# A nanobody against a charge-rich helical site on an ABM domain

The site on this ABM domain-containing protein from Actinomycetes poses a problem of mixed chemistry. Its largely helical surface sets leucine, alanine and aromatic side chains among acidic and basic ones, so a binder has to cover nonpolar patches without stranding charges away from water. The structures and binding outcomes described here all come from computation, not measurement.

Target sequence: MSVYTLGIWLVKPGRENDFVQLWRDMARKSQEDFPGAKAVLMHDRDVPNRFISTGPWESLEQVELWRASSAFTQGYDAMRELLEHFEPHTLDEAVTIG

Starting nanobody: EVQLVESGGGLVQPGRSLTLSCAASGFTVSKYIMGWYRQAPGKQRELVAAIRSSVKNYADSVKGRFTISRDNAKNSIYLQMNSLRPEDTALYYCAKLDRVKYPPGGYFFRPYWGQGTQVTVSS

Predicted structure:
């Protein structure tokens, strides 16, 4: 079964473009450190300042190292002042259709 | 109780190599993310290398030059430092990364440090 990360990002109103740029920077550095990592950042259509990110990982150990890595910790530090709230999740696949 | 004892630091010339060692007690290194951090004078402590199971991660500044490894029988981790540069001068810390709950269901990792071993790279 695959392991996924999911992040729910509530951004201070008016800071959404800054947040998206910093998230992209973190994601690209993360891909350099963990080749094959994939992620999408999605903008909530109903809540203008909410974003949801998700992506698959090869293993739980890879997620753990990523969350400890400078790519994640420095990226989050840079984004922190732009956020009202951040809710990270590490998920196992329960069911797959398709 | 958890103890981490670093060793292997010293004064070396640029271009040379050193191996740092970290002997752990009070826990099993193979069950945790283990890492090496460093702190240069006037700078913040930064992650240099980390290992979990067979997965390794390195700071950009040391990729290709440093290698982290683990010896489960000796309950130890190592940092092989090749092609040392003056900017590698720092106090190097072994770390056990503890899981810290992050509501409502994720977590981050927080380092538990040893005392550090000094590496000085200069002519």

Residues are numbered sequentially along each chain, not by an antibody scheme. Each variant is built on, and compared with, the best design so far, called the reference.

## 1. Y58T

Y58T, in CDR2, is predicted to weaken binding. The binder's Tyr58 has no persistent contact with the target, yet with threonine the complex cannot be modelled reliably. Contacts do not explain the loss; the ring may support the nanobody's own structure.

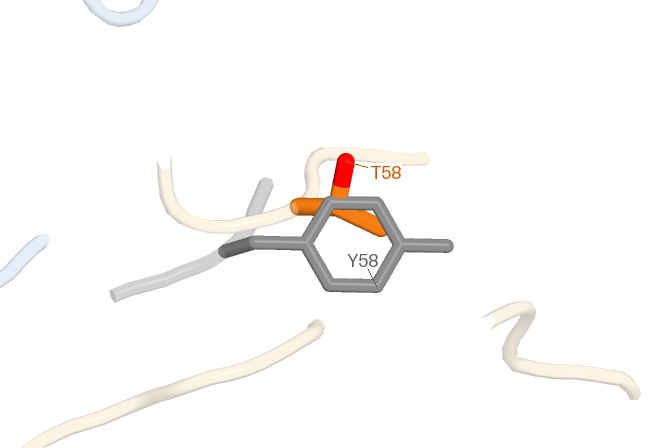
Y58T, with the old side chain gray and the new one orange; target residues, blue in other close-ups, are too distant to be drawn. These views use one predicted model apiece and draw its polar contacts as dashes; only those that persist from model to model count as bonds in the text.

## 2. A50L

A50L, also in CDR2, is predicted to stabilize the complex. Alanine only grazes the target's Leu65, whereas leucine rests against Leu65, Ala68 and Ser69, probably filling a gap over this uncharged patch. The binder's Leu47 also gains contact with target Ser70, and its Asn57 with target Leu65. This variant becomes the reference.

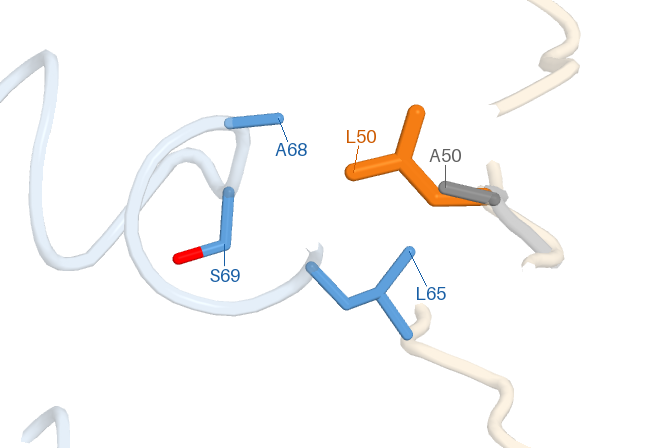
A50L beside the target's Leu65, Ala68 and Ser69.

## 3. I33L

The CDR1 change I33L scores below the reference. The binder's Ile33 lies against the target's Glu64 and Leu65, and leucine keeps only Leu65. Since the two isomers are similarly hydrophobic, the position of the branch seems to matter for the fit to this helix.

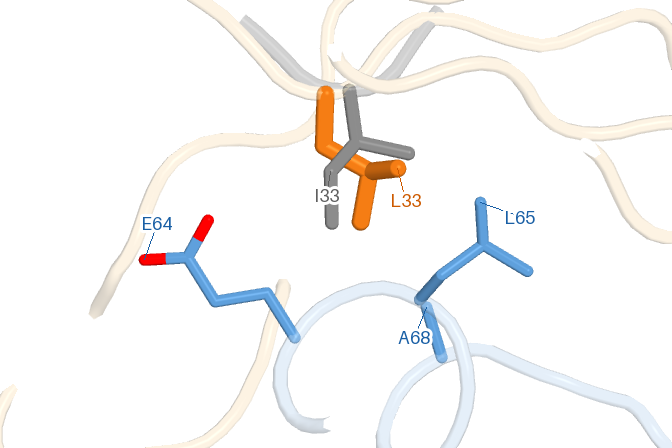
I33L with the target's Glu64, Leu65 and Ala68.

## 4. Y102F

Y102F, in CDR3, scores about level with the reference and is not kept. Either ring lies against the target's strand residues Phe86 and Pro88. The tyrosine's hydrogen bond to target Tyr76, seen in the starting design, is already absent in the reference, which may be why the hydroxyl is dispensable.

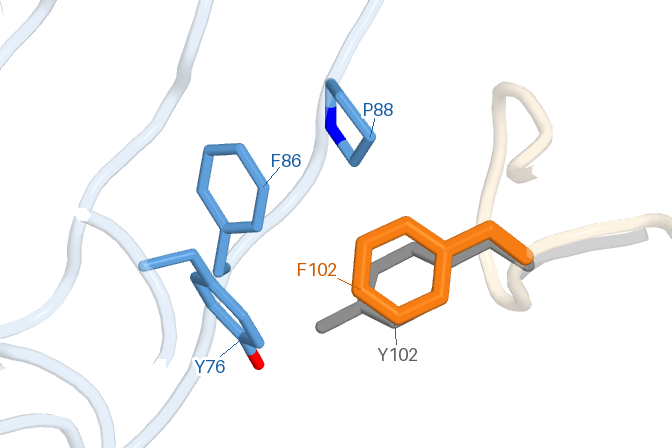
Y102F with the target's Tyr76, Phe86 and Pro88.

## 5. I33N

With I33N, the nanobody is expected to be a far weaker binder. A polar amide replaces the hydrocarbon that covers the target's Glu64 and Leu65, and no dependable binding mode emerges. Together with I33L, this suggests that the position needs both nonpolar character and isoleucine's shape.

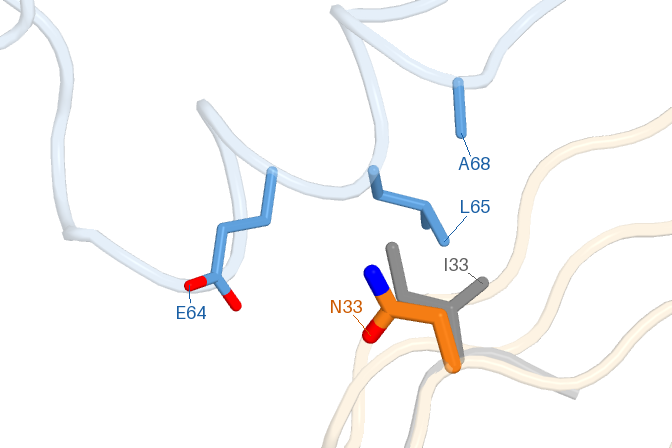
I33N laid onto the reference pose, with the target's Glu64, Leu65 and Ala68.

## 6. F109K

F109K, in CDR3, underperforms the reference in silico. The binder's Phe109 lies across the target's Glu64, Arg67 and Ala68, while lysine finds no lasting partner, even with Glu64 available. The neighbouring binder residue Phe108 picks up Ala68 without making up the loss. A positive charge may be unwelcome near Arg67.

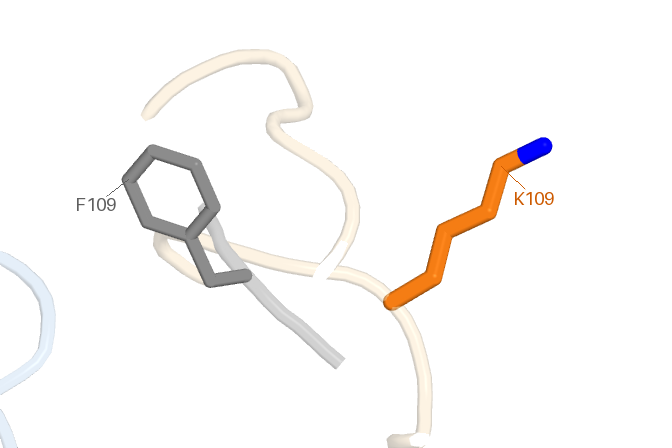
F109K, with the old binder laid onto the new pose and no target residue near enough to draw.

## 7. I51F

I51F is predicted to destabilize the complex severely. The binder's Ile51, in CDR2, only brushes the target's Leu65, but phenylalanine leaves the nanobody's placement uncertain. So marginal a contact cannot easily account for this; the larger ring may distort the segment carrying the binder's Leu50 and Arg52.

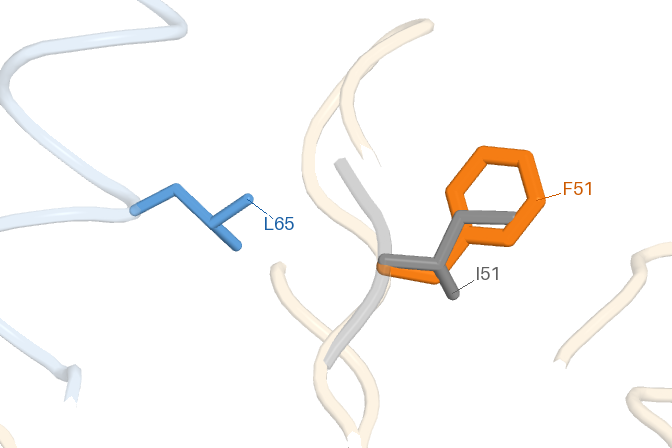
I51F laid onto the reference pose, near the target's Leu65.

## 8. Y102R

Y102R leaves predicted binding essentially unchanged, so tyrosine stays. Arginine gives up the ring's contacts with the target's Phe86 and Pro88, and instead lies against target Tyr76 and hydrogen-bonds to it. Either the exchange is even or neither arrangement contributes much.

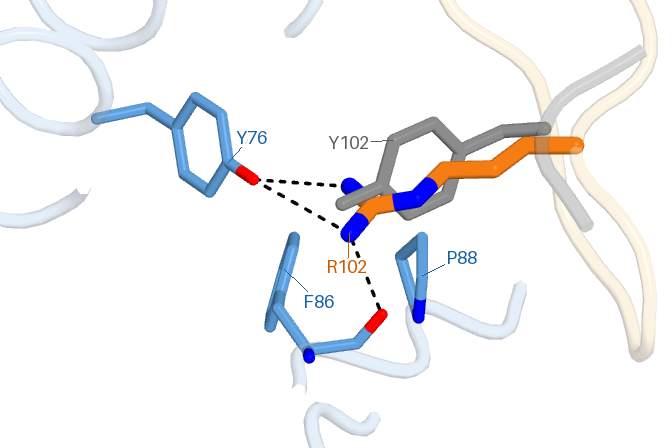
Y102R among the target's Tyr76, Phe86 and Pro88.

## 9. F109N

F109N scores on a par with the reference and is not adopted. Asparagine only skims the target's Glu64, Arg67 and Ala68, which the phenyl ring covers. That packing appears expendable, so the penalty for lysine probably reflects something other than loss of the ring.

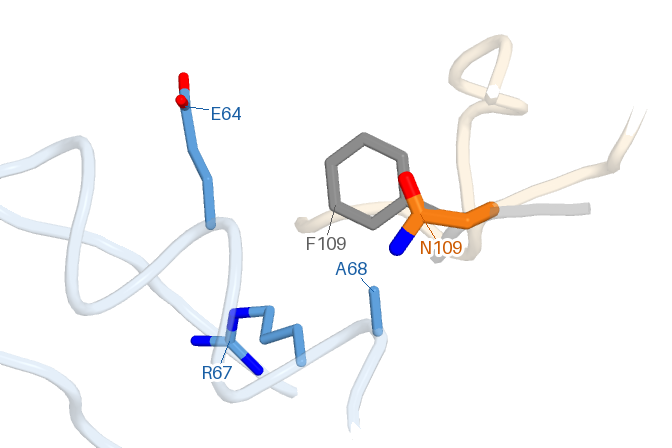
F109N with the target's Glu64, Arg67 and Ala68.

## 10. N57S

The CDR2 change N57S is predicted to weaken binding greatly. The binder's Asn57 sits against the target's Phe34 and Leu65, and the serine variant has no well-defined docking. Serine is also polar but shorter, so it may simply fail to span these residues.

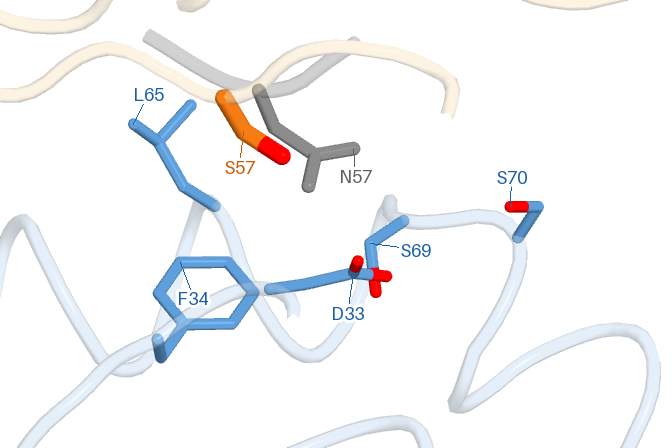
N57S with the target's Asp33, Phe34, Leu65, Ser69 and Ser70.

## 11. F109L

F109L scores far below the reference. With leucine replacing the ring over the target's Glu64, Arg67 and Ala68, the modelled complex becomes unreliable. The contacts do not explain why leucine fares so badly when the similarly sized asparagine is tolerated. Neither size nor hydrophobicity alone orders the variants here.

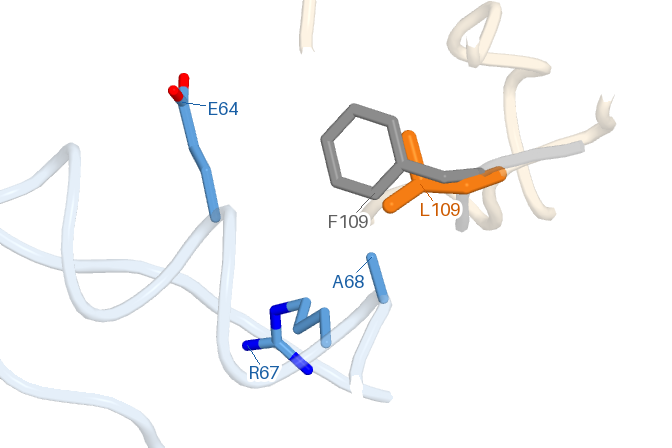
F109L beside the target's Glu64, Arg67 and Ala68.

## 12. Y102S

Y102S roughly matches the reference in silico and is set aside. Serine loses the target's Phe86 and Pro88 without finding a regular partner, and the binder's Pro104 loses target His85. With phenylalanine, arginine and serine all tolerated, this position seems to carry little of the interface.

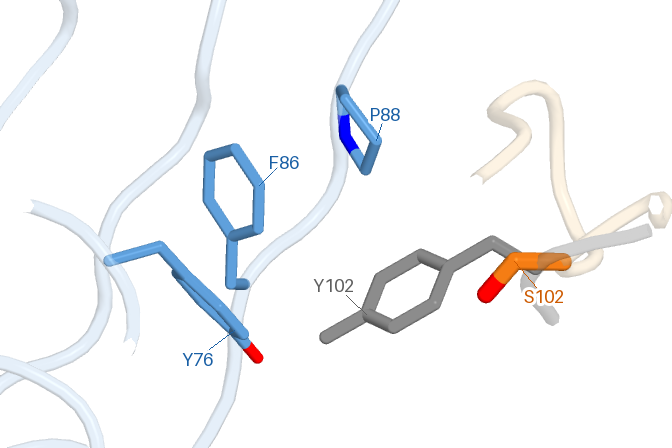
Y102S with the target's Tyr76, Phe86 and Pro88.

## 13. L50F

L50F is expected to make a much weaker binder. Leucine fits against the target's Leu65, Ala68 and Ser69, but the phenylalanine variant cannot be placed with any certainty. The series suggests a space of limited size, which alanine underfills and a rigid aromatic ring overcrowds.

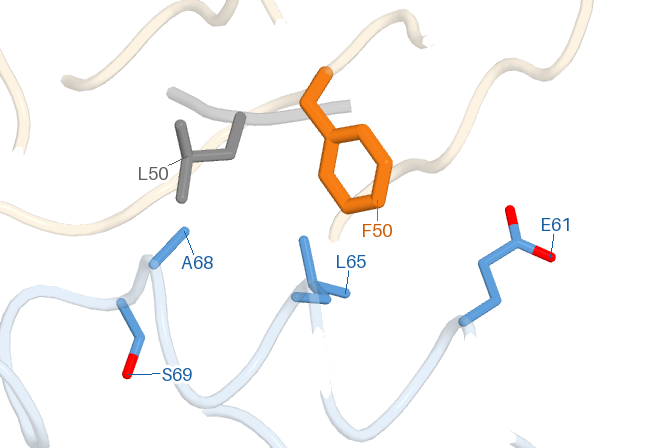
L50F with the target's Glu61, Leu65, Ala68 and Ser69.

## 14. V55T

V55T, in CDR2, is predicted to destabilize the complex. Both side chains contact the target's Leu65, and their shapes are nearly identical. The likely cost is chemical: a hydroxyl replaces a methyl beside a hydrocarbon that offers it no hydrogen bond.

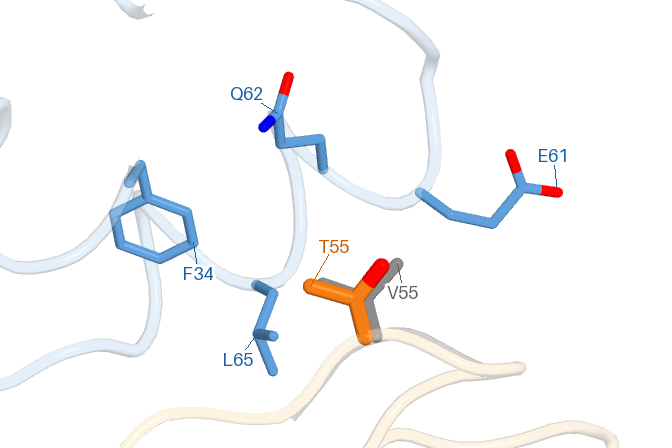
V55T with the target's Phe34, Glu61, Gln62 and Leu65.

## 15. Y107D

The CDR3 change Y107D is predicted to strengthen binding greatly. Tyrosine makes only glancing contact with the target's Arg67, whereas aspartate forms a salt bridge with target Arg80, apparently outweighing repulsion from the nearby Asp77.

The surrounding loop also engages differently. The backbone of binder Gly106 hydrogen-bonds to target Tyr76, and binder Phe108 settles against target Arg67 and Pro88, while binder Pro104 leaves target His85. The gain may come from both the charge pair and this reseating. The variant becomes the reference, retaining A50L.

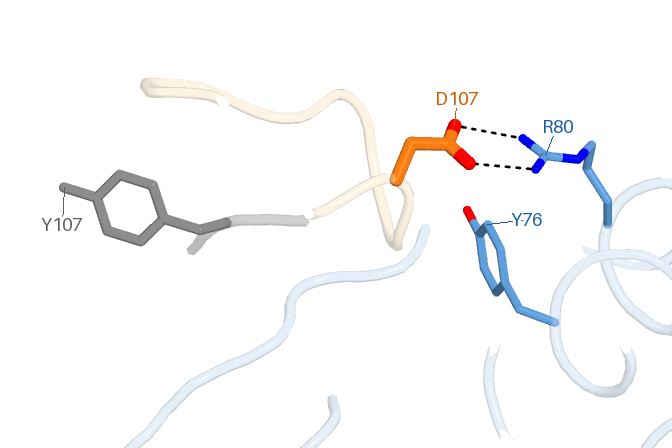
Y107D, with the old binder laid onto the new pose, beside the target's Tyr76 and Arg80.

## 16. V55L

V55L outperforms the new reference in silico. Valine contacts the target's Leu65, while the longer leucine lies against Glu61 and Gln62, about a turn earlier in the helix. Their methylene groups offer nonpolar surface despite the polar tips. Taken with V55T, this suggests a preference for hydrocarbon with some reach. The change is carried forward.

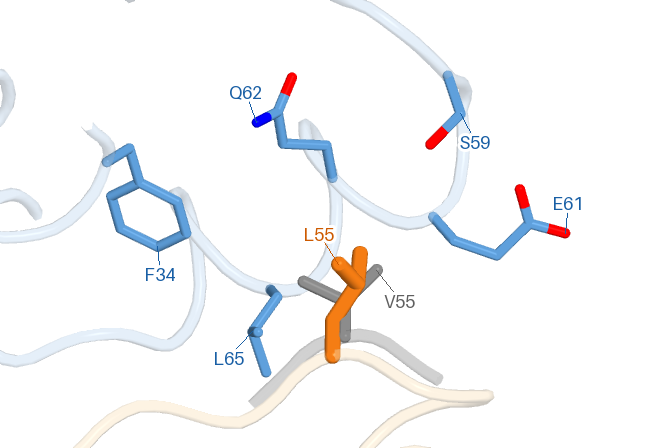
V55L with the target's Phe34, Ser59, Glu61, Gln62 and Leu65.

## 17. K56T

K56T, in CDR2, makes no appreciable difference to predicted binding, and lysine stays. Both residues have only fleeting contact with the target's Leu65, so the charge and length of this side chain seem to matter little.

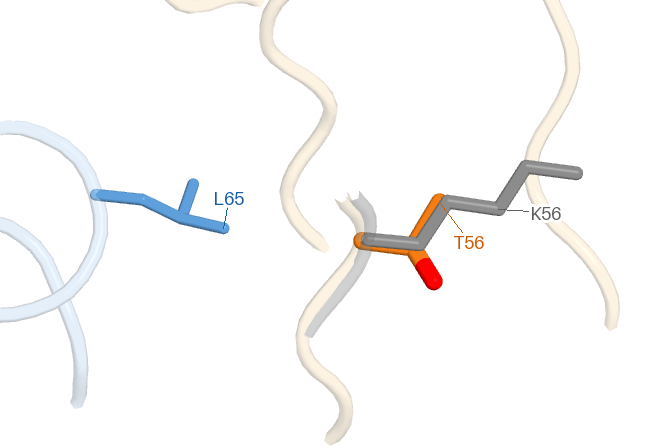
K56T near the target's Leu65.

## 18. R99K

R99K, in CDR3, scores about the same as the reference and is not retained. Arginine scarcely reaches the target's Glu64, whereas lysine forms a salt bridge with it. The bridge may add little because the binder's Arg52 already pairs with that carboxylate in the reference, or because desolvation offsets the attraction.

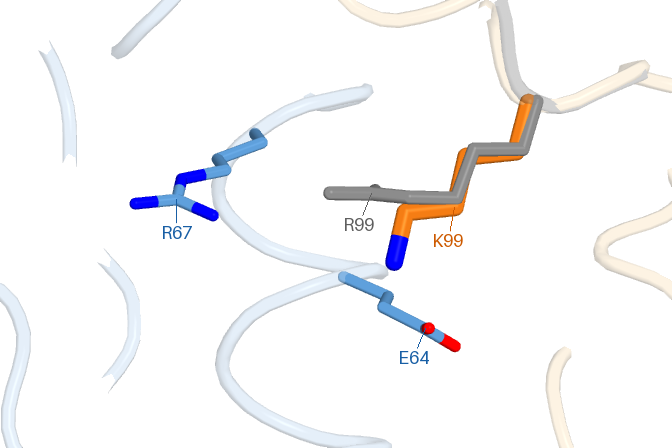
R99K with the target's Glu64 and Arg67.

## What this target wants from a binder

The best design carries A50L+V55L+Y107D. It is expected to be a far stronger binder than the start, and its interface is modelled with confidence.

Final sequence: EVQLVESGGGLVQPGRSLTLSCAASGFTVSKYIMGWYRQAPGKQRELVALIRSSLKNYADSVKGRFTISRDNAKNSIYLQMNSLRPEDTALYYCAKLDRVKYPPGGDFFRPYWGQGTQVTVSS

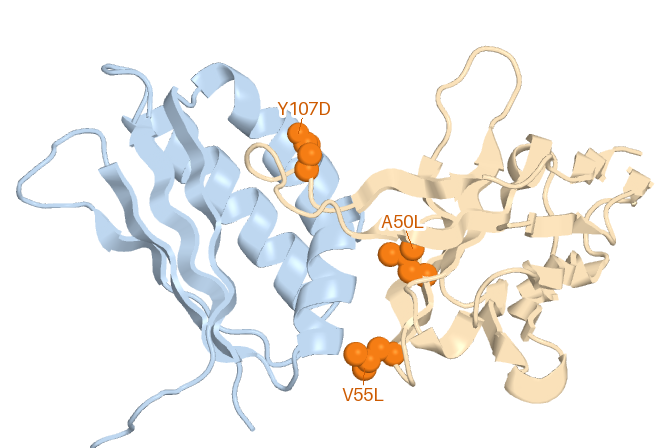
The final complex, with the target pale blue, the binder pale orange and the side chains of A50L+V55L+Y107D as orange spheres.

The predictions favor closely fitted aliphatic side chains along the target helix from Glu61 to Ala68: isoleucine at binder position 33 and leucine at 50 and 55. Beside them, asparagine is strongly preferred to serine at 57, against the target's Phe34 and Leu65. In CDR3, they favor aspartate at 107, paired with the target's Arg80.

They disfavor polar side chains at binder positions 33 and 55, even leucine at 33, phenylalanine at 50 or 51, and threonine in place of Tyr58. Position 109 accepts phenylalanine or asparagine but not lysine or leucine, while 56, 99 and 102 tolerate the changes tried. Above all, the modelled site rewards nonpolar packing of suitable size and shape around its Leu65, and a carboxylate within reach of its Arg80.